A nanobody against a cyclophilin TM1367-like protein

Target, a cyclophilin TM1367-like domain-containing protein from Nitrososphaerota (possibly one domain of it): MVPVLLEFKGLGSVKAELVESLNPKTVAAILKSLPLESTAMRWGDEVYFEIPVSVGEENTKTVMEVGELAYWPPGRAIAIFFGPTPVSESGEPRAYSPCNPVGKVVEGIEVLKKVKSGMLVKLTKLREGA

Starting nanobody (VHH), 119 residues: QVQLVESGGGLVQAGGSLRLSCAASGITSSIPWMGWYRQAPGKERELVAGIFIRIGYPYYADSVKGRFTISRDNAKNTVYLQMNSLKPEDTAVYYCAALALYSGSDLYWGQGTQVTVSS

Predicted structure:
């Protein structure tokens, strides 16, 4: 597990963990791209942002859990799910199309509910303390 | 800002076809997603079809798969909903929606166009 920080400019931060065993190739590619900056987009109870990573489908799913991070290959983006999206059927977090799960939020999920499209996001590795 | 204008609604017999149009104006280069919602009397507004503009990735609700097709004319910043094999239960006001950069969490909405399918 690799702890990471998402900083939303002017709003706050979200702590997450990337879990290599879920999708090892995808997570490795994401880690090599850090640190990164991007522009967040809000889509129902999902926040996504484009990253400089191009990988295909690995171990995918479409129905997510609250707090889950996944890589969305068609958009070359990380997506974070925290509730219903416009394509949800029964209020479940649901991706537009299959995504590669890469981790979960561990702290700050309430910050995501305040994210608006156009906000700057910075994704960095959290340095482990001594 | 983004403004959306729908057209193409009307009255049609069951089994017929209609083509809806939604023209976007304003800051159109910042629209990542557009969609069509519908609202029948006494019902909640529901997503019918949508498309991520740059990647061309369409979505359809199960109730319309195989009958409806969403498309875009990039030169005109316009999306279309081709509605074939119409049924009386497709009767609703159809709303165009757009997700735009710097719009917050809200969609921009058109004023709606009435579609009525008679038996």
């Amino acid at each position: 597990m690799v702890p990471v920080l998402l900083e939303f400019k002017g709003l706050g931060s979200v702590k997450a963990e990337l879990v290599e065993s879920l999708n090892p190739k995808t997570v490795a590619a994401i880690l090599k791209s850090l640190p990164l900056e991007s522009t967040a987009m809000r889509w129902g109870d999902e926040v996504y942002f484009e990253i400089p990573v191009s990988v295909g489908e690995e171990n995918t799913k479409t129905v997510m859990e609250v707090g889950e991070l996944a890589y969305w290959p068609p958009g070359r983006a990380i997506a974070i799910f925290f509730g219903p999206t416009p394509v949800s059927e029964s209020g479940e977090p649901r991706a537009y199309s299959p995504c590669n799960p890469v981790g979960k939020v561990v702290e700050g999920i309430e910050v995501l509910k305040k994210v608006k499209s156009g906000m700057l996001v910075k994704l960095t590795k959290l340095r482990e303390g001594a | 800002q983004v403004q959306l204008v729908e057209s193409g609604g009307g009255l049609v017999q069951a089994g017929g076809s209609l083509r809806l149009s939604c023209a976007a104006s304003g800051i159109t280069s910042s629209i990542p997603w557009m969609g069509w919602y519908r609202q029948a009397p006494g019902k909640e507004r529901e997503l019918v079809a949508g498309i991520f503009i740059r990647i061309g990735y369409p979505y359809y609700a199960d109730s319309v798969k195989g009958r409806f097709t969403i498309s875009r004319d990039n030169a005109k910043n316009t999306v279309y909903l081709q509605m074939n094999s119409l049924k009386p239960e497709d009767t609703a006001v159809y709303y165009c929606a757009a997700l735009a950069l710097y719009s917050g969490s809200d969609l921009y909405w058109g004023q709606g166009t009435q579609v009525t399918v008679s038996s």

The site includes the target's strand residues M41, W43 and W72, helix residue P74, and loop residues P86, V87, Y96 and S97. In the starting binder, P32 of CDR1 and L99 and L101 of CDR3 meet M41, and framework L47 meets P86. In CDR2, F52, I55, Y57 and Y59 cover the patch formed by W72, P74, V87, Y96 and S97, and the backbones of G50, Y57 and Y59 hydrogen-bond to Y96.

Every structure and outcome here comes from a computer prediction of the interface, and none was measured in a lab. Numbering is sequential along each chain and follows no antibody scheme. All substitutions are in the binder, and each mutant is compared with the parent sequence, meaning the best design so far.

W33L in CDR1 is predicted to bind worse. The tryptophan only grazes target W43 and Y96, yet with leucine the complex cannot be modelled reliably. The large ring may support the neighbouring binder loops, a role its sparse target contacts would not reveal.

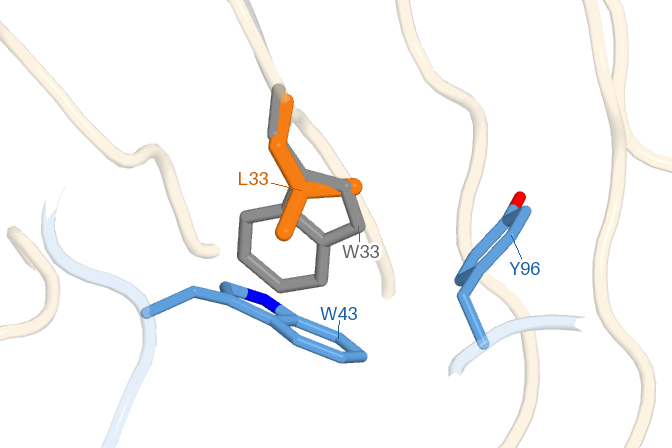
W33L beside target W43 and Y96, with the old side chain in gray, the new one in orange and target residues in blue. Only one of the repeated predictions is pictured each time, with dashes for its possible hydrogen bonds; only those that persist from model to model count as bonds in the text.

P58I/Y59H in CDR2 ranks lower and has no dependable binding mode. Binder Y59 lies against target V87 and Y96, while P58 just brushes Y96. Histidine offers less hydrophobic surface and losing proline may loosen the backbone, so either could be responsible.

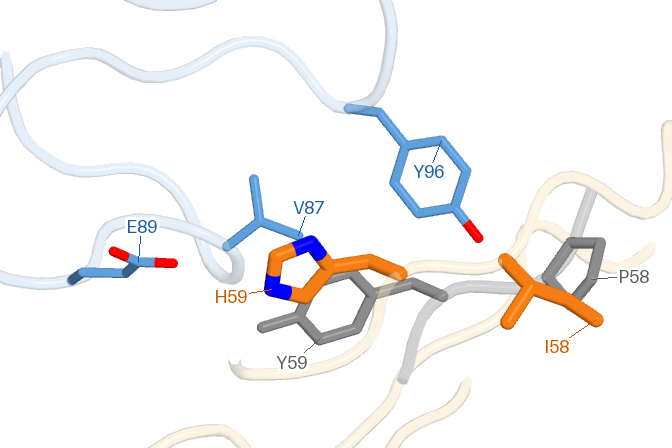
P58I/Y59H with target V87, E89 and Y96.

With F52Q/P58N, also in CDR2, predicted affinity falls and the binder's placement becomes uncertain. Binder F52 rests against target W72 and Y96, an aromatic setting that probably suits a polar amide poorly. The loss of P58 may contribute as well.

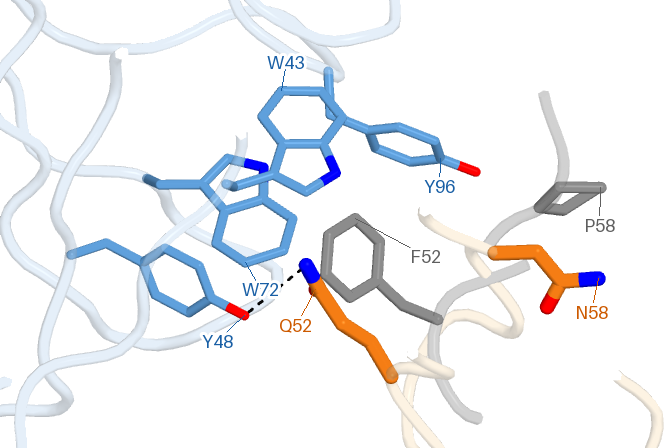
F52Q/P58N with target W43, Y48, W72 and Y96.

P32Y in CDR1 is predicted to be advantageous. Proline contacts target M41, whereas tyrosine keeps that contact, reaches S117, and hydrogen-bonds to both S117 and the backbone of R42. Binder F52 also gains contact with target Y48. A long ring with a polar tip seems well matched to this mix of greasy surface and hydrogen-bonding groups. This mutant becomes the parent sequence.

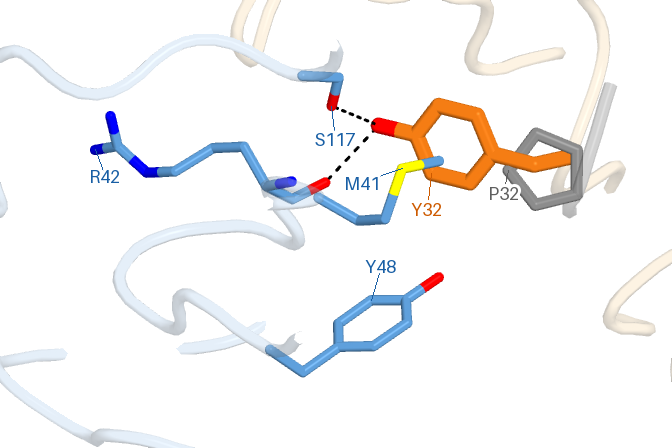
P32Y with target M41, R42, Y48 and S117.

F52L brings a large predicted loss. In the parent sequence, the phenylalanine sits among target W43, Y48, W72 and Y96, and with leucine no credible pose emerges. Since this substitution stands alone, it suggests that hydrophobicity is not enough and that the ring's size and flat shape matter.

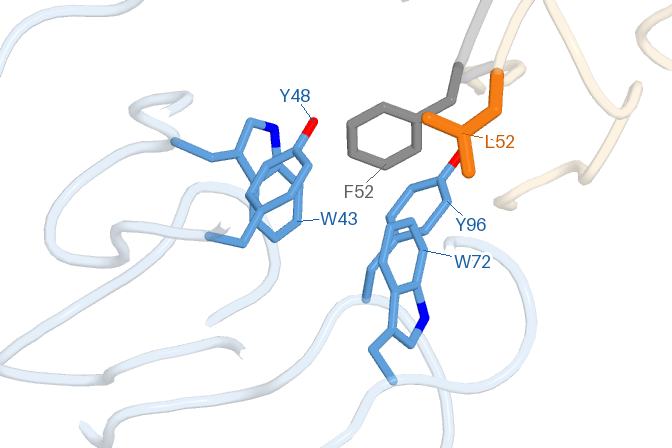
F52L among target W43, Y48, W72 and Y96.

I51Y/A100S, in CDR2 and CDR3, ranks higher and is carried forward. Position 51 has only a glancing contact with target Y96 before and after, and position 100 loses its faint contact with S117. Elsewhere, binder W33 settles against target W43 and binder I55 against G75. The benefit may come from a shift in the loops, but neither substitution can be credited alone.

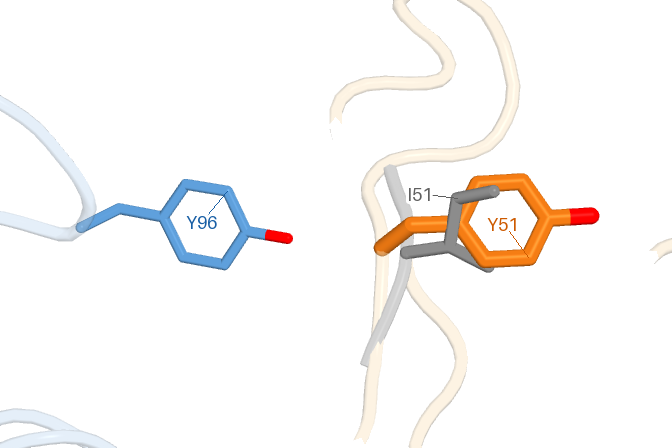
I51Y near target Y96.

Y51S/G104Y/S105I is predicted to be severely damaging, and the binder is no longer placed with confidence. In CDR3 of the parent sequence, G104 skims target R42, K116 and S117, and S105 lies against R42. Bulkier residues may crowd this polar surface, although the mutant also removes the tyrosine at 51.

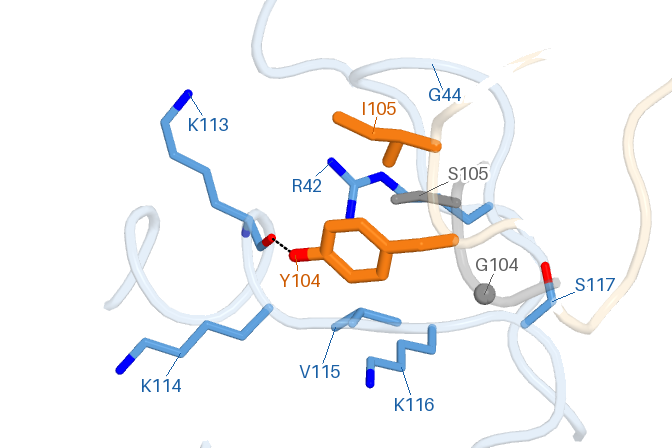
G104Y/S105I with target R42, G44 and the stretch from K113 to S117.

For F52M/Y59M, predicted affinity falls sharply and the pose is unresolved. Both binder rings contact target Y96, with F52 also meeting W43, Y48 and W72, and Y59 meeting V87. Flexible methionines probably cannot reproduce these flat surfaces, though their separate effects are unknown.

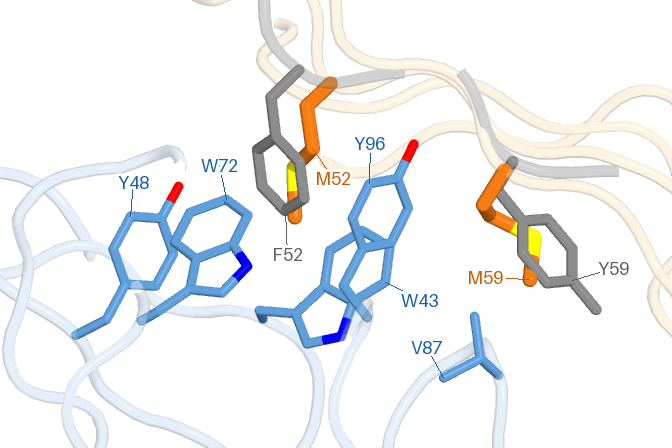
F52M/Y59M with target W43, Y48, W72, V87 and Y96.

F52Y/L99V ranks far lower, with no trustworthy model of the complex. Tyrosine keeps the ring at 52 but adds a hydroxyl that may not fit among the target's aromatics. Valine shortens the binder side chain that now touches target W43, so the fault could lie at either position.

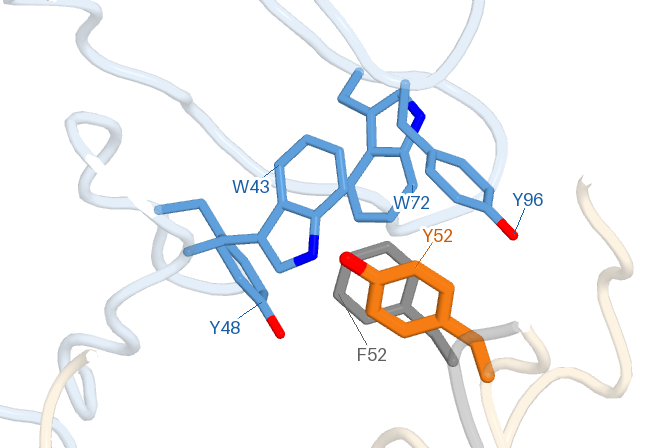
F52Y, laid onto the parent sequence's pose, with target W43, Y48, W72 and Y96.

Y102D/D106E in CDR3 gives a predicted gain and joins the parent sequence. Neither position holds a stable target contact before or after, so there is no sign of a new salt bridge. Binder G104, however, gains a backbone-to-backbone hydrogen bond with target S117, which suggests an effect on loop shape.

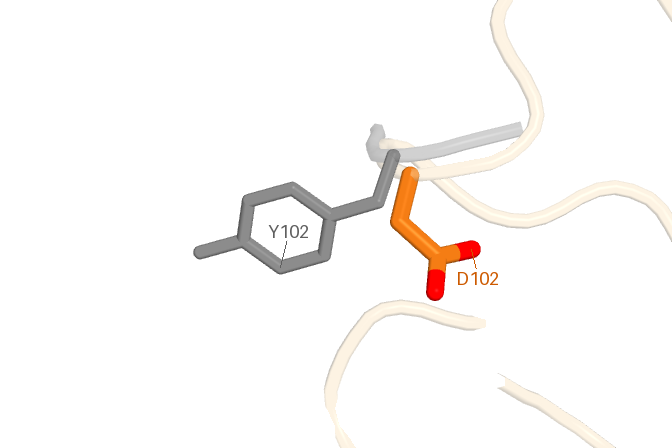
Y102D, with no target residue close enough to be drawn.

Y32M/G104L is predicted to bind far worse and yields no reliable pose. Methionine cannot replace the side-chain hydrogen bonding that binder Y32 offers at target R42 and S117. Leucine at 104 may also disturb the backbone geometry that lets the glycine bond to S117.

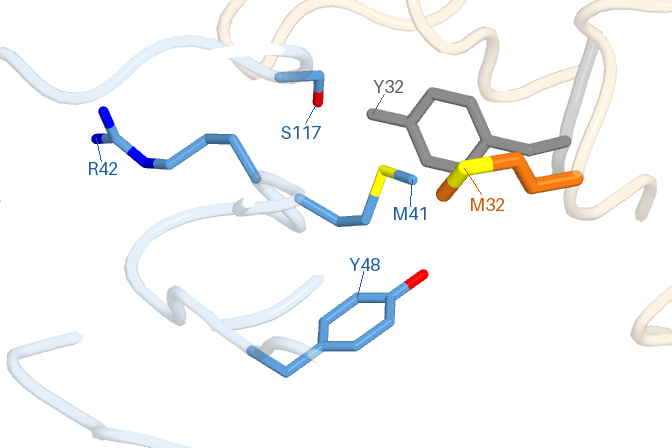
Y32M with target M41, R42, Y48 and S117.

With L101A/L107P in CDR3, predicted affinity rises, and both substitutions are kept. Leucine 101 presses against target M41 and S117, whereas alanine only brushes them and G118. Position 107 has no lasting target contact in either form, and binder Y57 gains a hydrogen bond to target S97. Proline might stiffen the loop or alanine relieve crowding, but the contacts do not settle this.

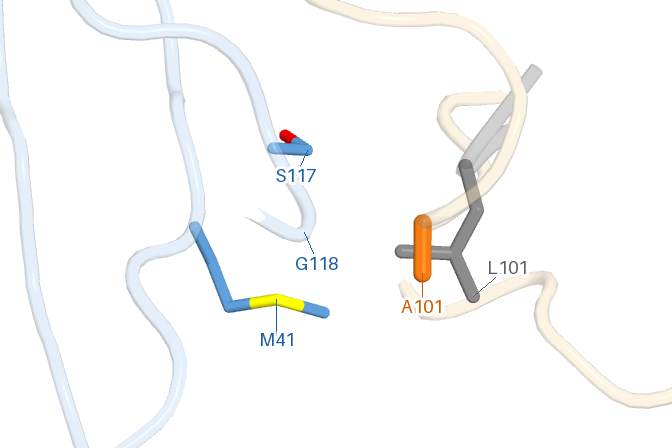
L101A with target M41, S117 and G118.

L99F/S100A/S105N is predicted to bind better and becomes the parent sequence. Phenylalanine extends the contact at 99 from target W43 to R42 and P86, plausibly because a broad ring covers more of this surface. Position 105 moves from target R42 to G44, and the restored A100 grazes S117. Backbone pairing with S117 passes from binder G104 to D102 and S103, binder W33 trades target Y96 for P86, and binder D62 no longer sits close to the like-charged target E89. The gain belongs to the substitutions as a set.

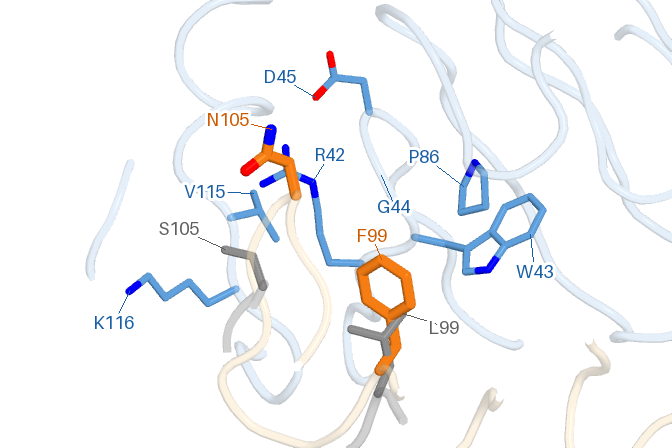
L99F/S105N with target R42, W43, G44, D45, P86, V115 and K116.

Y32D/W33F in CDR1 causes a large predicted loss. Aspartate still touches target M41 and hydrogen-bonds to Y48, but gives up the tyrosine's bonds to R42 and S117. Phenylalanine keeps target W43 and exchanges P86 for Y96. The backbone bonds from binder G50 to target Y96 and from binder D102 to target S117 also disappear, so the smaller side chains seem to unsettle all three loops.

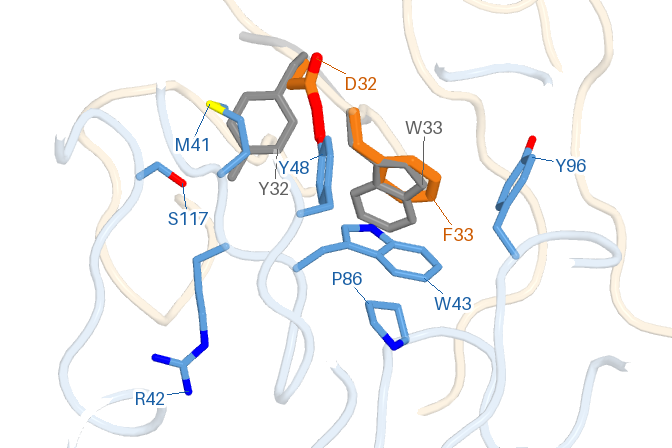
Y32D/W33F with target M41, R42, W43, Y48, P86, Y96 and S117.

F52L/Y57E ranks far lower. Leucine retains target W72 and Y96 but loses W43 and Y48, consistent with incomplete filling of the aromatic cluster. Glutamate keeps the backbone bond to Y96 but loses the tyrosine's packing with Y96 and S97 and its hydrogen bond to S97. Binder G50 also loses its bond to target Y96, and binder Y32 its contact with Y48.

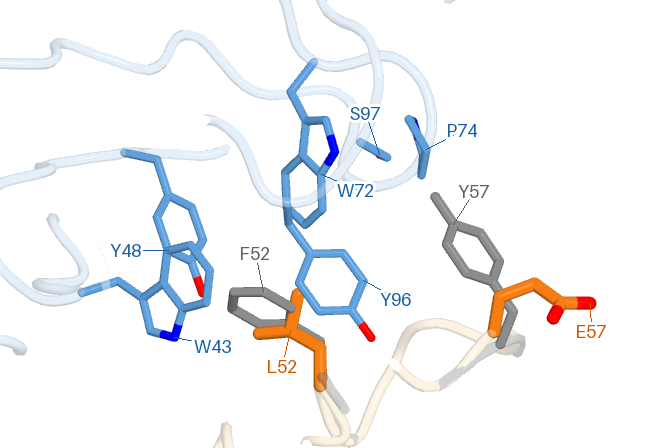
F52L/Y57E with target W43, Y48, W72, P74, Y96 and S97.

P58F/F99W/S103Q is predicted to be damaging. Tryptophan at 99 keeps target R42 and W43 but contacts G44 in place of P86. Position 58 still only skims Y96, and Q103 preserves the backbone bond to S117. Binder Y59 loses its bond to target Y96, and pairing with S117 shifts from binder D102 to G104. An oversized ring at 99 or the loss of proline at 58 could account for the result.

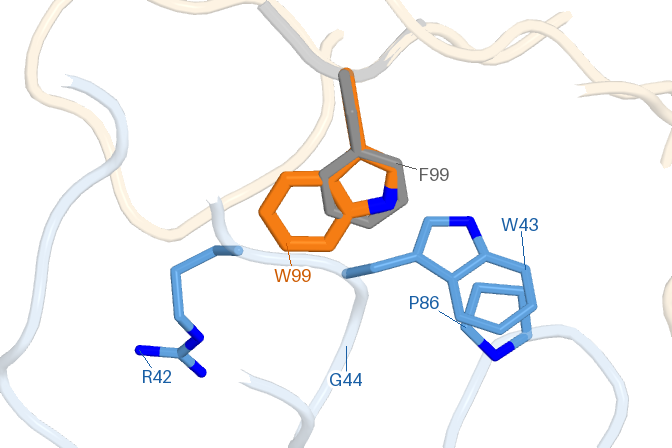
F99W with target R42, W43, G44 and P86.

The best design overall carries P32Y/I51Y/L99F/L101A/Y102D/S105N/D106E/L107P. It ranks far above the start, and its interface is predicted with confidence.

Final sequence: QVQLVESGGGLVQAGGSLRLSCAASGITSSIYWMGWYRQAPGKERELVAGYFIRIGYPYYADSVKGRFTISRDNAKNTVYLQMNSLKPEDTAVYYCAAFAADSGNEPYWGQGTQVTVSS

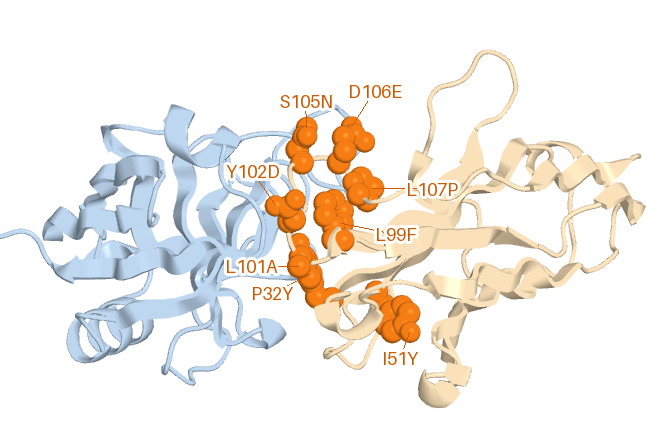
The final complex, with the target in pale blue, the binder in pale orange and side chains that differ from the start as orange spheres.

For this target, the predictions favor an aromatic binding face edged with hydrogen bonds. The clearest preferences are phenylalanine at binder position 52, among target W43, Y48, W72 and Y96; tyrosine at 32, spanning M41, R42 and S117; and tryptophan at 33, beside W43 and P86. Binder Y57, Y59 and the G50 backbone hold target Y96, while the aliphatic L47 and I55 cover P86/V87 and W72/P74. In CDR3, the favored combination has phenylalanine at 99, alanine at 101 and a backbone able to pair with target S117.

The predictions argue against smaller or non-aromatic side chains at binder positions 32, 33 and 52. Replacing Y57, P58 or Y59, or adding bulk at G104, also looks unfavorable, although these changes were seen only alongside other substitutions.